# Side-chain changes in a nanobody against an Erythrobacteraceae protein

The target is a short chain dehydrogenase-like proteobacteria domain-containing protein from Erythrobacteraceae.

Target sequence: MNNALVEVTGLPAAPIDAAAAFHRDFVDQIRRYAREGDVVVVFDHADHDHRAWRLAAVQELAREAAPHRVNGVEGEDVQQVSETLFYLQSASGVTGQLLELARTSD

Starting nanobody, numbered sequentially rather than by an antibody scheme: QVQLQESGGGLVQAGGSLRLSCAASGHISSDYTMGWFRQAPGKEREFVGAISLSDGSTSYADSVKDRFTISRDNAKNTVYLEMNNLKPEDTAVYYCAANQIITDDAGRRIATPYWGQGTQVTVSS

In silico complex, binder last:
Amino acid sequence: MNNALVEVTGLPAAPIDAAAAFHRDFVDQIRRYAREGDVVVVFDHADHDHRAWRLAAVQELAREAAPHRVNGVEGEDVQQVSETLFYLQSASGVTGQLLELARTSD
Amino acid sequence: QVQLQESGGGLVQAGGSLRLSCAASGHISSDYTMGWFRQAPGKEREFVGAISLSDGSTSYADSVKDRFTISRDNAKNTVYLEMNNLKPEDTAVYYCAANQIITDDAGRRIATPYWGQGTQVTVSS
């Protein structure tokens, strides 16, 4: 089963505006990929104010995508993202989660 | 499309060593990360370790970190797992895996995973 990786970039700084832009610019692609397989949404690291809308979006996308999975990660280090993809391949029950990656490679 | 074939599994006594190979066929490039997983009977598949084909950096699960080593041979499109000081709890089917991360024209990254068939490793006490 393929895992589509959708990297989310270019969002506005304010959480409300970022959520709106995410839904406008990325959600259709995520839904399209989720019909064909599992999806991992990659966000950058962000402060606390962004976590709530990111988690809610990932949870709603995951609910719609079942039986395919949608998860999010916060962090863009290439190796950590690849390792998270391998983890998700081995953890078949994990969906709708927002996983914060280590900040060791700012 | 990439196809992965593991080899080198077998029966070994506790404390012994084995070297697994994962030969990749098809189009392989430096934008791949390759890794090893294992699955013991009645358990979920678990991560063992990975190597980036771009810079050779490696990572390992804590349970194997001082005993297992991942290396590569770019000339043969082959990744190796050297397993030393094997323990009965290392008994499992070992799978090779690869993720291709592609950047599309819009700058988005897409990963497509590939899996091998698995090779059995049995460690007797």

All structures and binding changes here are computed rather than measured, and reflect how a structure prediction model judges each variant's interface.

## Step 1: Gly35 to Val and Ala98 to Leu

Changing Gly35 to Val in CDR1 and Ala98 to Leu in CDR3 gives a better predicted binder than the starting design. Gly35 only grazes the target's Phe86, a helix residue, while valine supplies a branched hydrocarbon that rests against the ring. Binder position 98 stays at the fringe of that ring with either side chain.

Elsewhere, the binder's Thr33 reaches target Gln79, and its Asn99 meets target Leu85 and hydrogen bonds to Gln89. Framework Arg45 and Trp115 lose contact with target Ser90 and Gln89, respectively. Valine has the more visible role, but neither change is tested alone. Both carry forward.

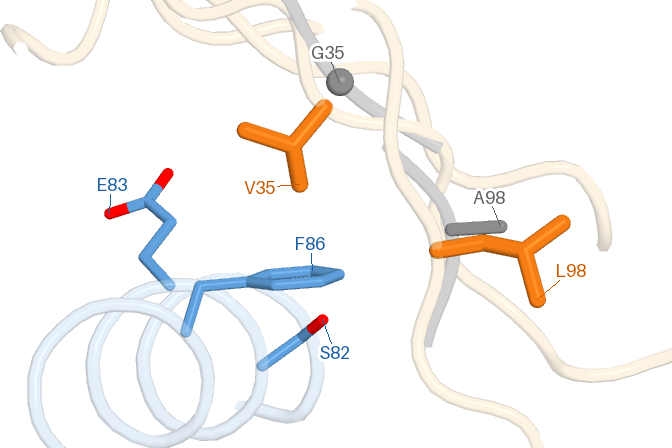
Gly35 to Val and Ala98 to Leu, with the old binder laid onto the new pose, old side chains in gray, new ones in orange, and target Ser82, Glu83 and Phe86 in blue. In every panel, a dashed line is a polar contact in that particular model; the description keeps to bonds found in a majority of the models.

## Step 2: Thr33 to Tyr

Changing Thr33 to Tyr in CDR1 is predicted to impair binding relative to the best design so far. Threonine sits against the target's Gln79. The variant cannot be placed reliably, so its contacts are unknown, though a long, rigid aromatic side chain may be hard to fit so near the helix. Thr33 stays.

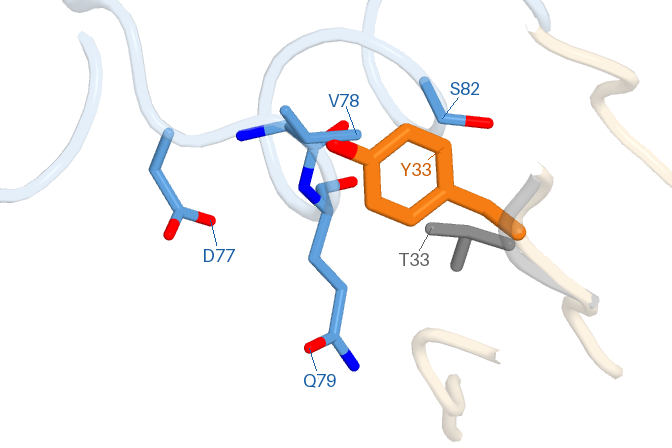
Thr33 to Tyr, laid onto the earlier design's pose, beside target Asp77, Val78, Gln79 and Ser82.

## Step 3: Thr112 to Gly

With Thr112 to Gly in CDR3, the nanobody is a much poorer predicted binder. Threonine leans on Asn2 near the target's N-terminus, and the glycine variant yields no trustworthy complex. Glycine removes the contacting side chain and frees the backbone, either of which could unsettle this part of the loop. The change is dropped.

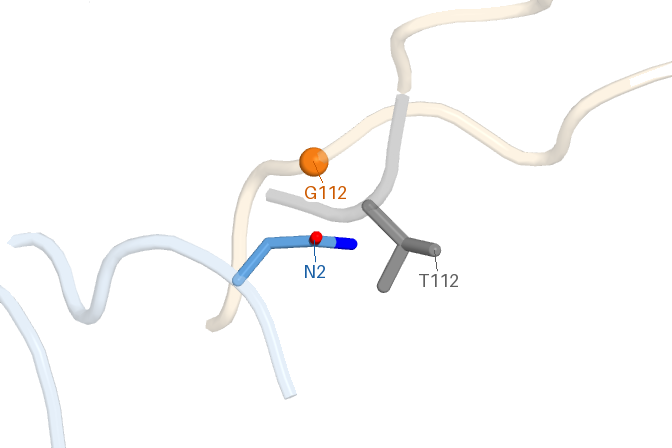
Thr112 to Gly next to target Asn2.

## Step 4: Ser59 to Thr, Arg108 to Ile and Ile110 to Asp

Combining Ser59 to Thr in CDR2 with Arg108 to Ile and Ile110 to Asp in CDR3 is predicted to impair binding severely. In the best design so far, Ser59 hydrogen bonds to target Gln79 and Glu83. Arg108 lies against target Tyr33 and forms a salt bridge with Glu36, while Ile110 touches target Asn2 and Ala4.

The variant's placement is uncertain. Isoleucine cannot keep a salt bridge, and aspartate puts a charge where a hydrocarbon sat, so there are several plausible causes that this step cannot separate. None of the changes is kept.

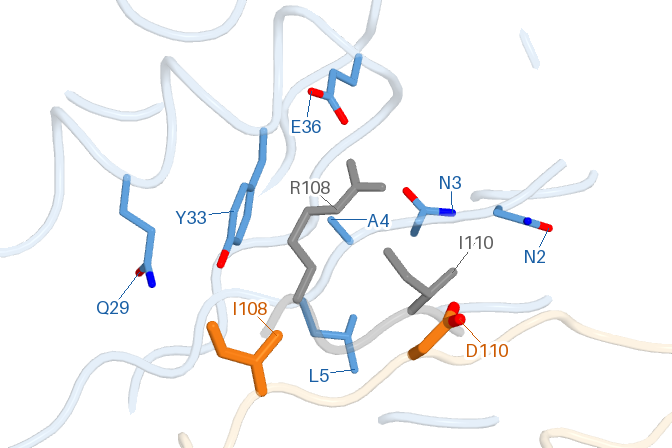
Arg108 to Ile and Ile110 to Asp, laid onto the earlier design's pose, with target residues including Asn2, Ala4, Tyr33 and Glu36.

## Step 5: Ser59 to Glu and Gly107 to Ile

Ser59 to Glu in CDR2, together with Gly107 to Ile in CDR3, makes a far poorer predicted binder. No dependable pose emerges, leaving only the old contacts to reason from. Ser59 hydrogen bonds to the target's Gln79 and Glu83, and a glutamate here might be repelled by the latter. Gly107 just brushes target Tyr33, and isoleucine could crowd or stiffen the loop. Either change could be responsible, and both are discarded.

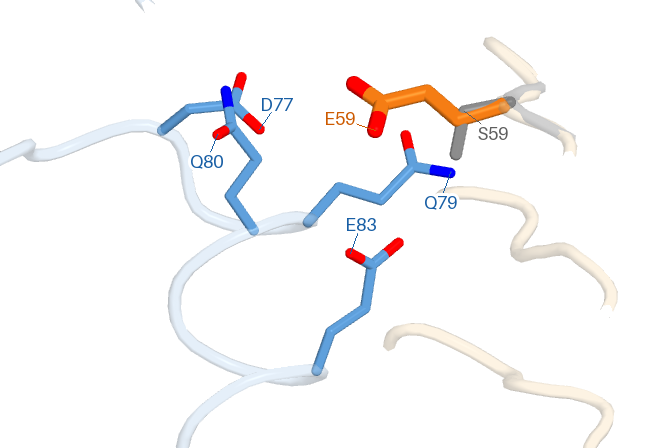
Ser59 to Glu, laid onto the earlier design's pose, near target Asp77, Gln79, Gln80 and Glu83.

## Step 6: Asn99 to Gln

Changing Asn99 to Gln in CDR3 is predicted to improve binding. Glutamine keeps asparagine's contacts with target Leu85 and Phe86 and its hydrogen bond to Gln89, and also reaches Ser82. Farther along the loop, the binder's Thr112 gains a hydrogen bond to target Asn2.

The extra methylene seems to let the same amide chemistry span more of the helix face. This variant becomes the best design so far.

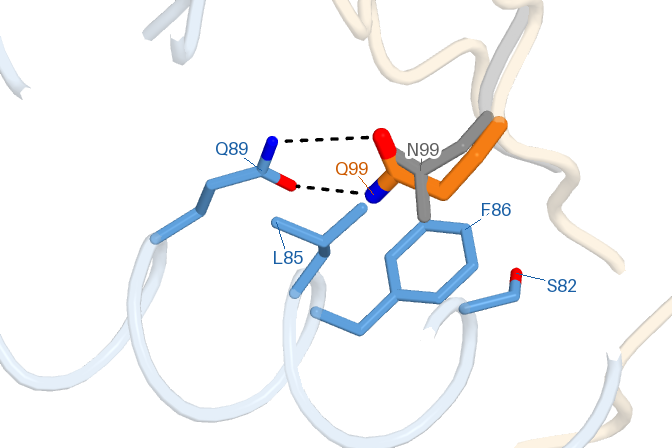
Asn99 to Gln among target Ser82, Leu85, Phe86 and Gln89.

## Step 7: Arg109 to Lys

Arg109 to Lys in CDR3 leaves predicted binding about the same. Both residues make a backbone-to-backbone hydrogen bond with Leu5 and a salt bridge with Glu7 on the target's strand, as expected for a swap that preserves the positive charge.

The binder's Ser52 takes over from Ala50 in touching target Gln79, and its Thr112 loses the hydrogen bond to target Asn2. With no clear gain, Arg109 stays.

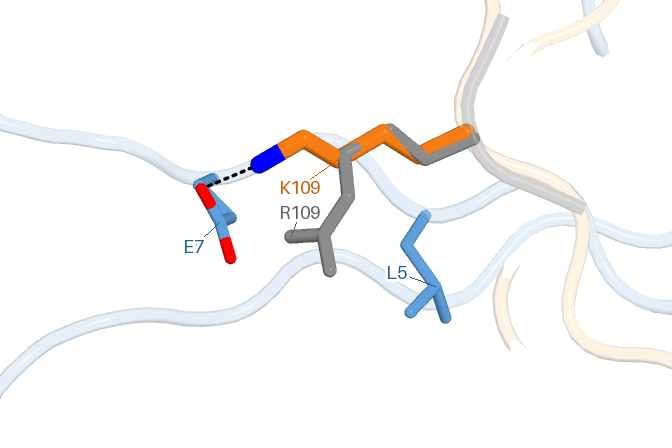
Arg109 to Lys beside target Leu5 and Glu7.

## Step 8: Thr33 to Leu, Val35 to Gly and Pro113 to Val

Thr33 to Leu and Val35 to Gly in CDR1, plus Pro113 to Val in CDR3, produce a better predicted binder. Where Thr33 touches target Gln79 and Ser82, leucine covers Ser82, Glu83 and Phe86. Returning to Gly35 gives up most of that position's contact with target Phe86. Val113 retains target Gln89 but lacks proline's contacts with Met1 and Phe86.

The surroundings shift too. The binder's Phe47 and Ala50 leave target Glu83 and Gln79 for Phe86, its Phe37 meets target Ser90, and its Ser59 loses the hydrogen bond to target Gln79. The target's Phe86 thus has a different set of nonpolar neighbors, which may fit it better, although no single change can take the credit. All three carry forward.

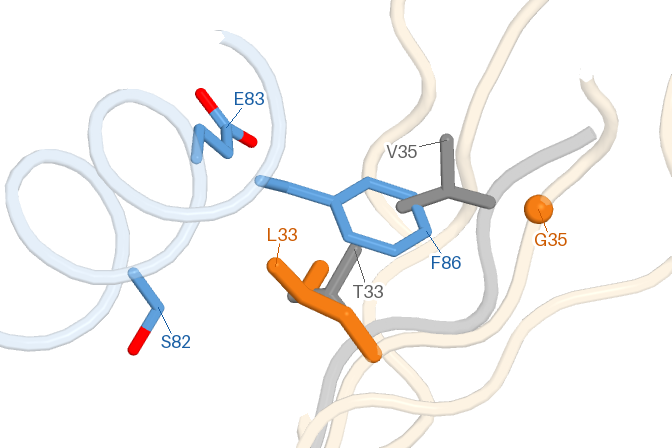
Thr33 to Leu and Val35 to Gly, with the old binder laid onto the new pose, against target Ser82, Glu83 and Phe86.

## Step 9: Leu33 to Pro and Ile101 to Ser

Pairing Leu33 to Pro in CDR1 with Ile101 to Ser in CDR3 is predicted to impair binding sharply. Proline still touches target Ser82 and Phe86 but no longer reaches Glu83. Binder position 101 has only marginal contact with target Leu5 before and after.

The binder's Gln99 loses hydrogen bonds to the backbone of target Ser82 and Phe86. It gains a different hydrogen bond and packing with Ser82, and binder Tyr32 meets target Val78, but these apparently do not compensate. Proline's short reach and constrained backbone are plausible causes, though an effect of serine on CDR3 cannot be excluded. Neither is kept.

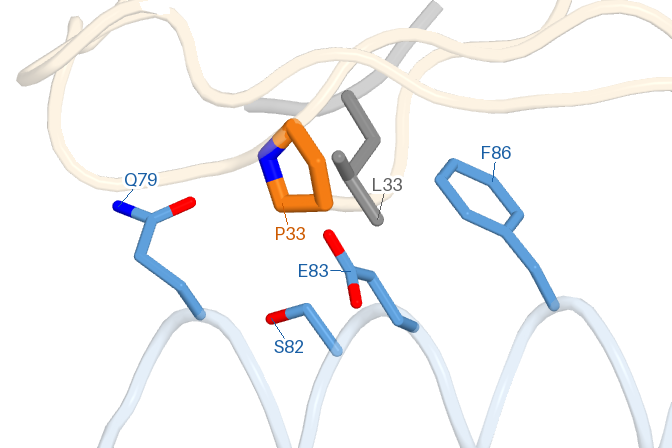
Leu33 to Pro near target Gln79, Ser82, Glu83 and Phe86.

## Step 10: Gly35 to Ala, Asp55 to Glu and Arg108 to Tyr

The variant with Gly35 to Ala in CDR1, Asp55 to Glu in CDR2 and Arg108 to Tyr in CDR3 is a much poorer predicted binder. Alanine gains contact with target Phe86, but the binder's Phe47 and Ala50 come away from that ring, and its Phe37 leaves target Ser90. Either acid at binder position 55 only skims target Gln79.

Tyr108 lies against target Gln29 and Tyr33, and binder Asp104 adds a hydrogen bond to the latter, but the salt bridge to target Glu36 is gone. The lost charge pair and the disturbed helix packing could each contribute. The best design so far is unchanged.

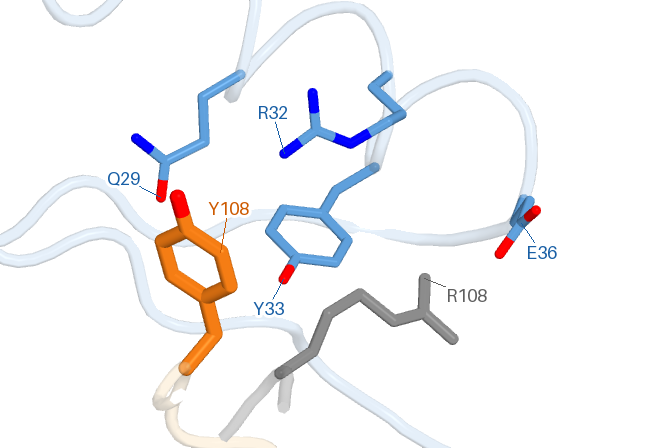
Arg108 to Tyr with target Gln29, Arg32, Tyr33 and Glu36.

## Step 11: Leu33 to Ala

On its own, Leu33 to Ala in CDR1 is predicted to impair binding greatly. Alanine still touches the target's Phe86 but loses Ser82 and Glu83, which shows more directly what leucine supplies. Taken with the threonine, tyrosine and proline variants, this suggests that the position wants a medium-sized nonpolar side chain, long enough to lie across the helix without the bulk of an aromatic ring. Leu33 stays.

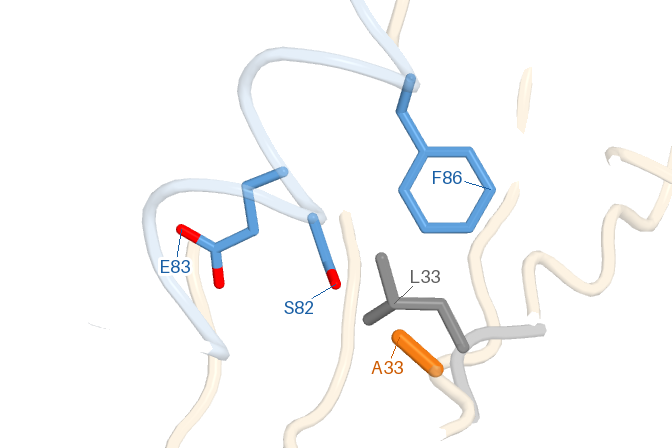
Leu33 to Ala facing target Ser82, Glu83 and Phe86.

## Step 12: Ala97 to Met and Ala111 to Leu

Ala97 to Met and Ala111 to Leu, both in CDR3, give a far poorer predicted binder. Ala97 abuts target Phe86, while Ala111 touches target Leu85 and makes a backbone-to-backbone hydrogen bond with Asn3.

The variant has no reliable pose. Since a methyl group already reaches the target at both sites, a larger side chain at either may push the surfaces apart. Both alanines are retained.

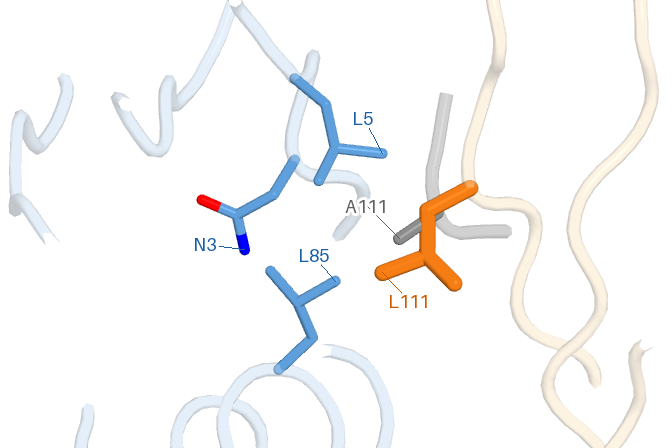
Ala111 to Leu, laid onto the earlier design's pose, near target Asn3, Leu5 and Leu85.

## Step 13: Arg109 to Lys

Arg109 to Lys, now made in the design from step 8, has essentially no effect on predicted binding. The backbone hydrogen bond to target Leu5 and the salt bridge to Glu7 both persist, and no other contacts change. Either cation appears to serve, and the change is not adopted here.

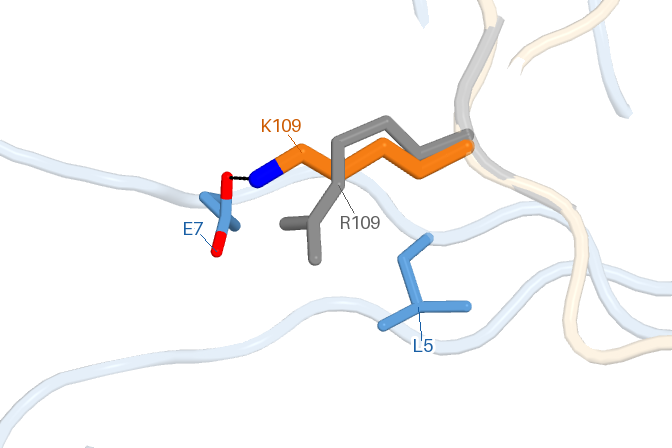
Arg109 to Lys with target Leu5 and Glu7.

## Step 14: Arg109 to Lys and Thr112 to Val

Making Arg109 to Lys alongside Thr112 to Val in CDR3 is predicted to improve binding. Lysine keeps the hydrogen bond to target Leu5 and the salt bridge to Glu7, and now also rests against that glutamate. Valine touches target Asn2 as threonine does, and framework Phe47 gains contact with target Tyr87.

Because lysine alone is neutral in this same design, the gain probably comes from valine or from the combination. Valine preserves threonine's beta-branched shape without the hydroxyl, so, given the glycine result, shape seems to matter more here than polarity. Both changes carry forward.

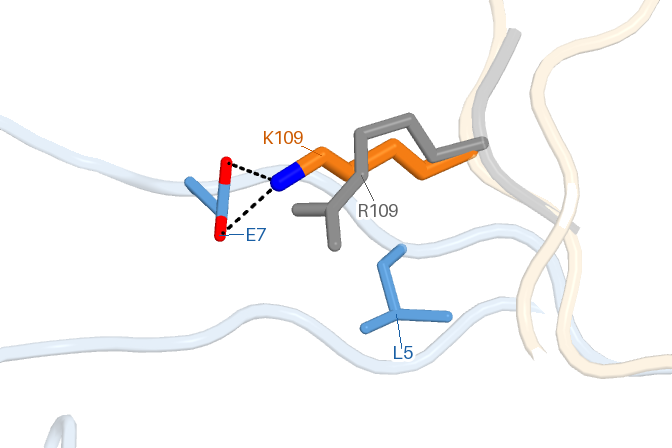
Arg109 to Lys alongside target Leu5 and Glu7.

## Step 15: Gly35 to Trp and Ser52 to Leu

With Gly35 to Trp in CDR1 and Ser52 to Leu in CDR2, the design is a much poorer predicted binder. Gly35 sits at the edge of target Phe86, and Ser52 touches target Gln79. The variant cannot be positioned with confidence. Tryptophan may fill the space the target's ring needs, or leucine may suit the polar glutamine poorly. Both changes are dropped.

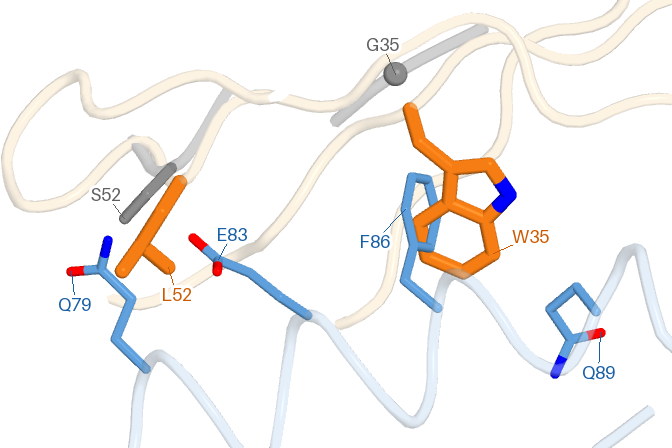
Gly35 to Trp and Ser52 to Leu, laid onto the earlier design's pose, with target Gln79, Glu83, Phe86 and Gln89.

## Step 16: Gln99 to Ile

Changing Gln99 to Ile in CDR3 is predicted to impair binding heavily. Isoleucine keeps the contacts with target Leu85 and Phe86, but its side chain cannot make glutamine's hydrogen bonds to the backbone of Ser82 and Phe86. The binder's Phe47 also loses target Tyr87. Nonpolar contact alone seems insufficient at this position, and Gln99 stays.

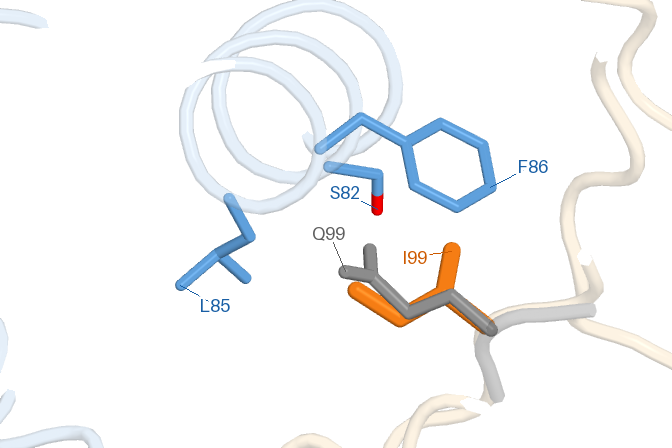
Gln99 to Ile against target Ser82, Leu85 and Phe86.

## The final design and what the target wants

The best design overall comes from step 14 and is a far better predicted binder than the start, with a confidently modelled interface. It carries Thr33 to Leu, Ala98 to Leu, Asn99 to Gln, Arg109 to Lys, Thr112 to Val and Pro113 to Val.

Final sequence: QVQLQESGGGLVQAGGSLRLSCAASGHISSDYLMGWFRQAPGKEREFVGAISLSDGSTSYADSVKDRFTISRDNAKNTVYLEMNNLKPEDTAVYYCALQQIITDDAGRKIAVVYWGQGTQVTVSS

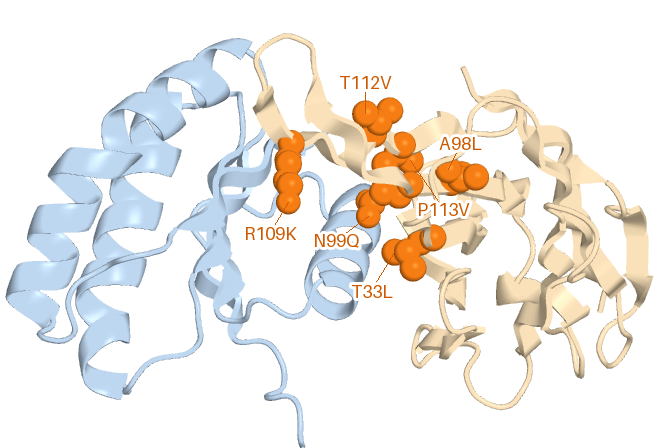
The whole final complex, with the target in pale blue, the binder in pale orange and side chains that differ from the start as orange spheres.

The predictions favor a nonpolar cradle for the target's Phe86, built from the binder's Leu33, Phe37, Phe47, Ala50 and Ala97. The clearest preferences, each backed by single changes, are a leucine-sized side chain at binder position 33 and glutamine at 99, whose amide reaches the helix backbone. Small polar Ser52 and Ser57 in CDR2 meet target Gln79.

They also favor a CDR3 that runs along the target's N-terminal strand, with the backbone of binder residues 109 and 111 bonded to target Leu5 and Asn3. Position 109 takes either lysine or arginine opposite target Glu7, and position 112 suits a beta-branched residue against target Asn2. The binder's Arg108 pairs with target Glu36 and looks worth keeping, though it is never changed alone.

The predictions argue against alanine or tyrosine at binder position 33, isoleucine at 99 and glycine at 112. With less certainty, because the changes come in groups, they also disfavor proline at 33, bulky residues at 35, 52, 97 or 111, and acidic residues at 59 or 110.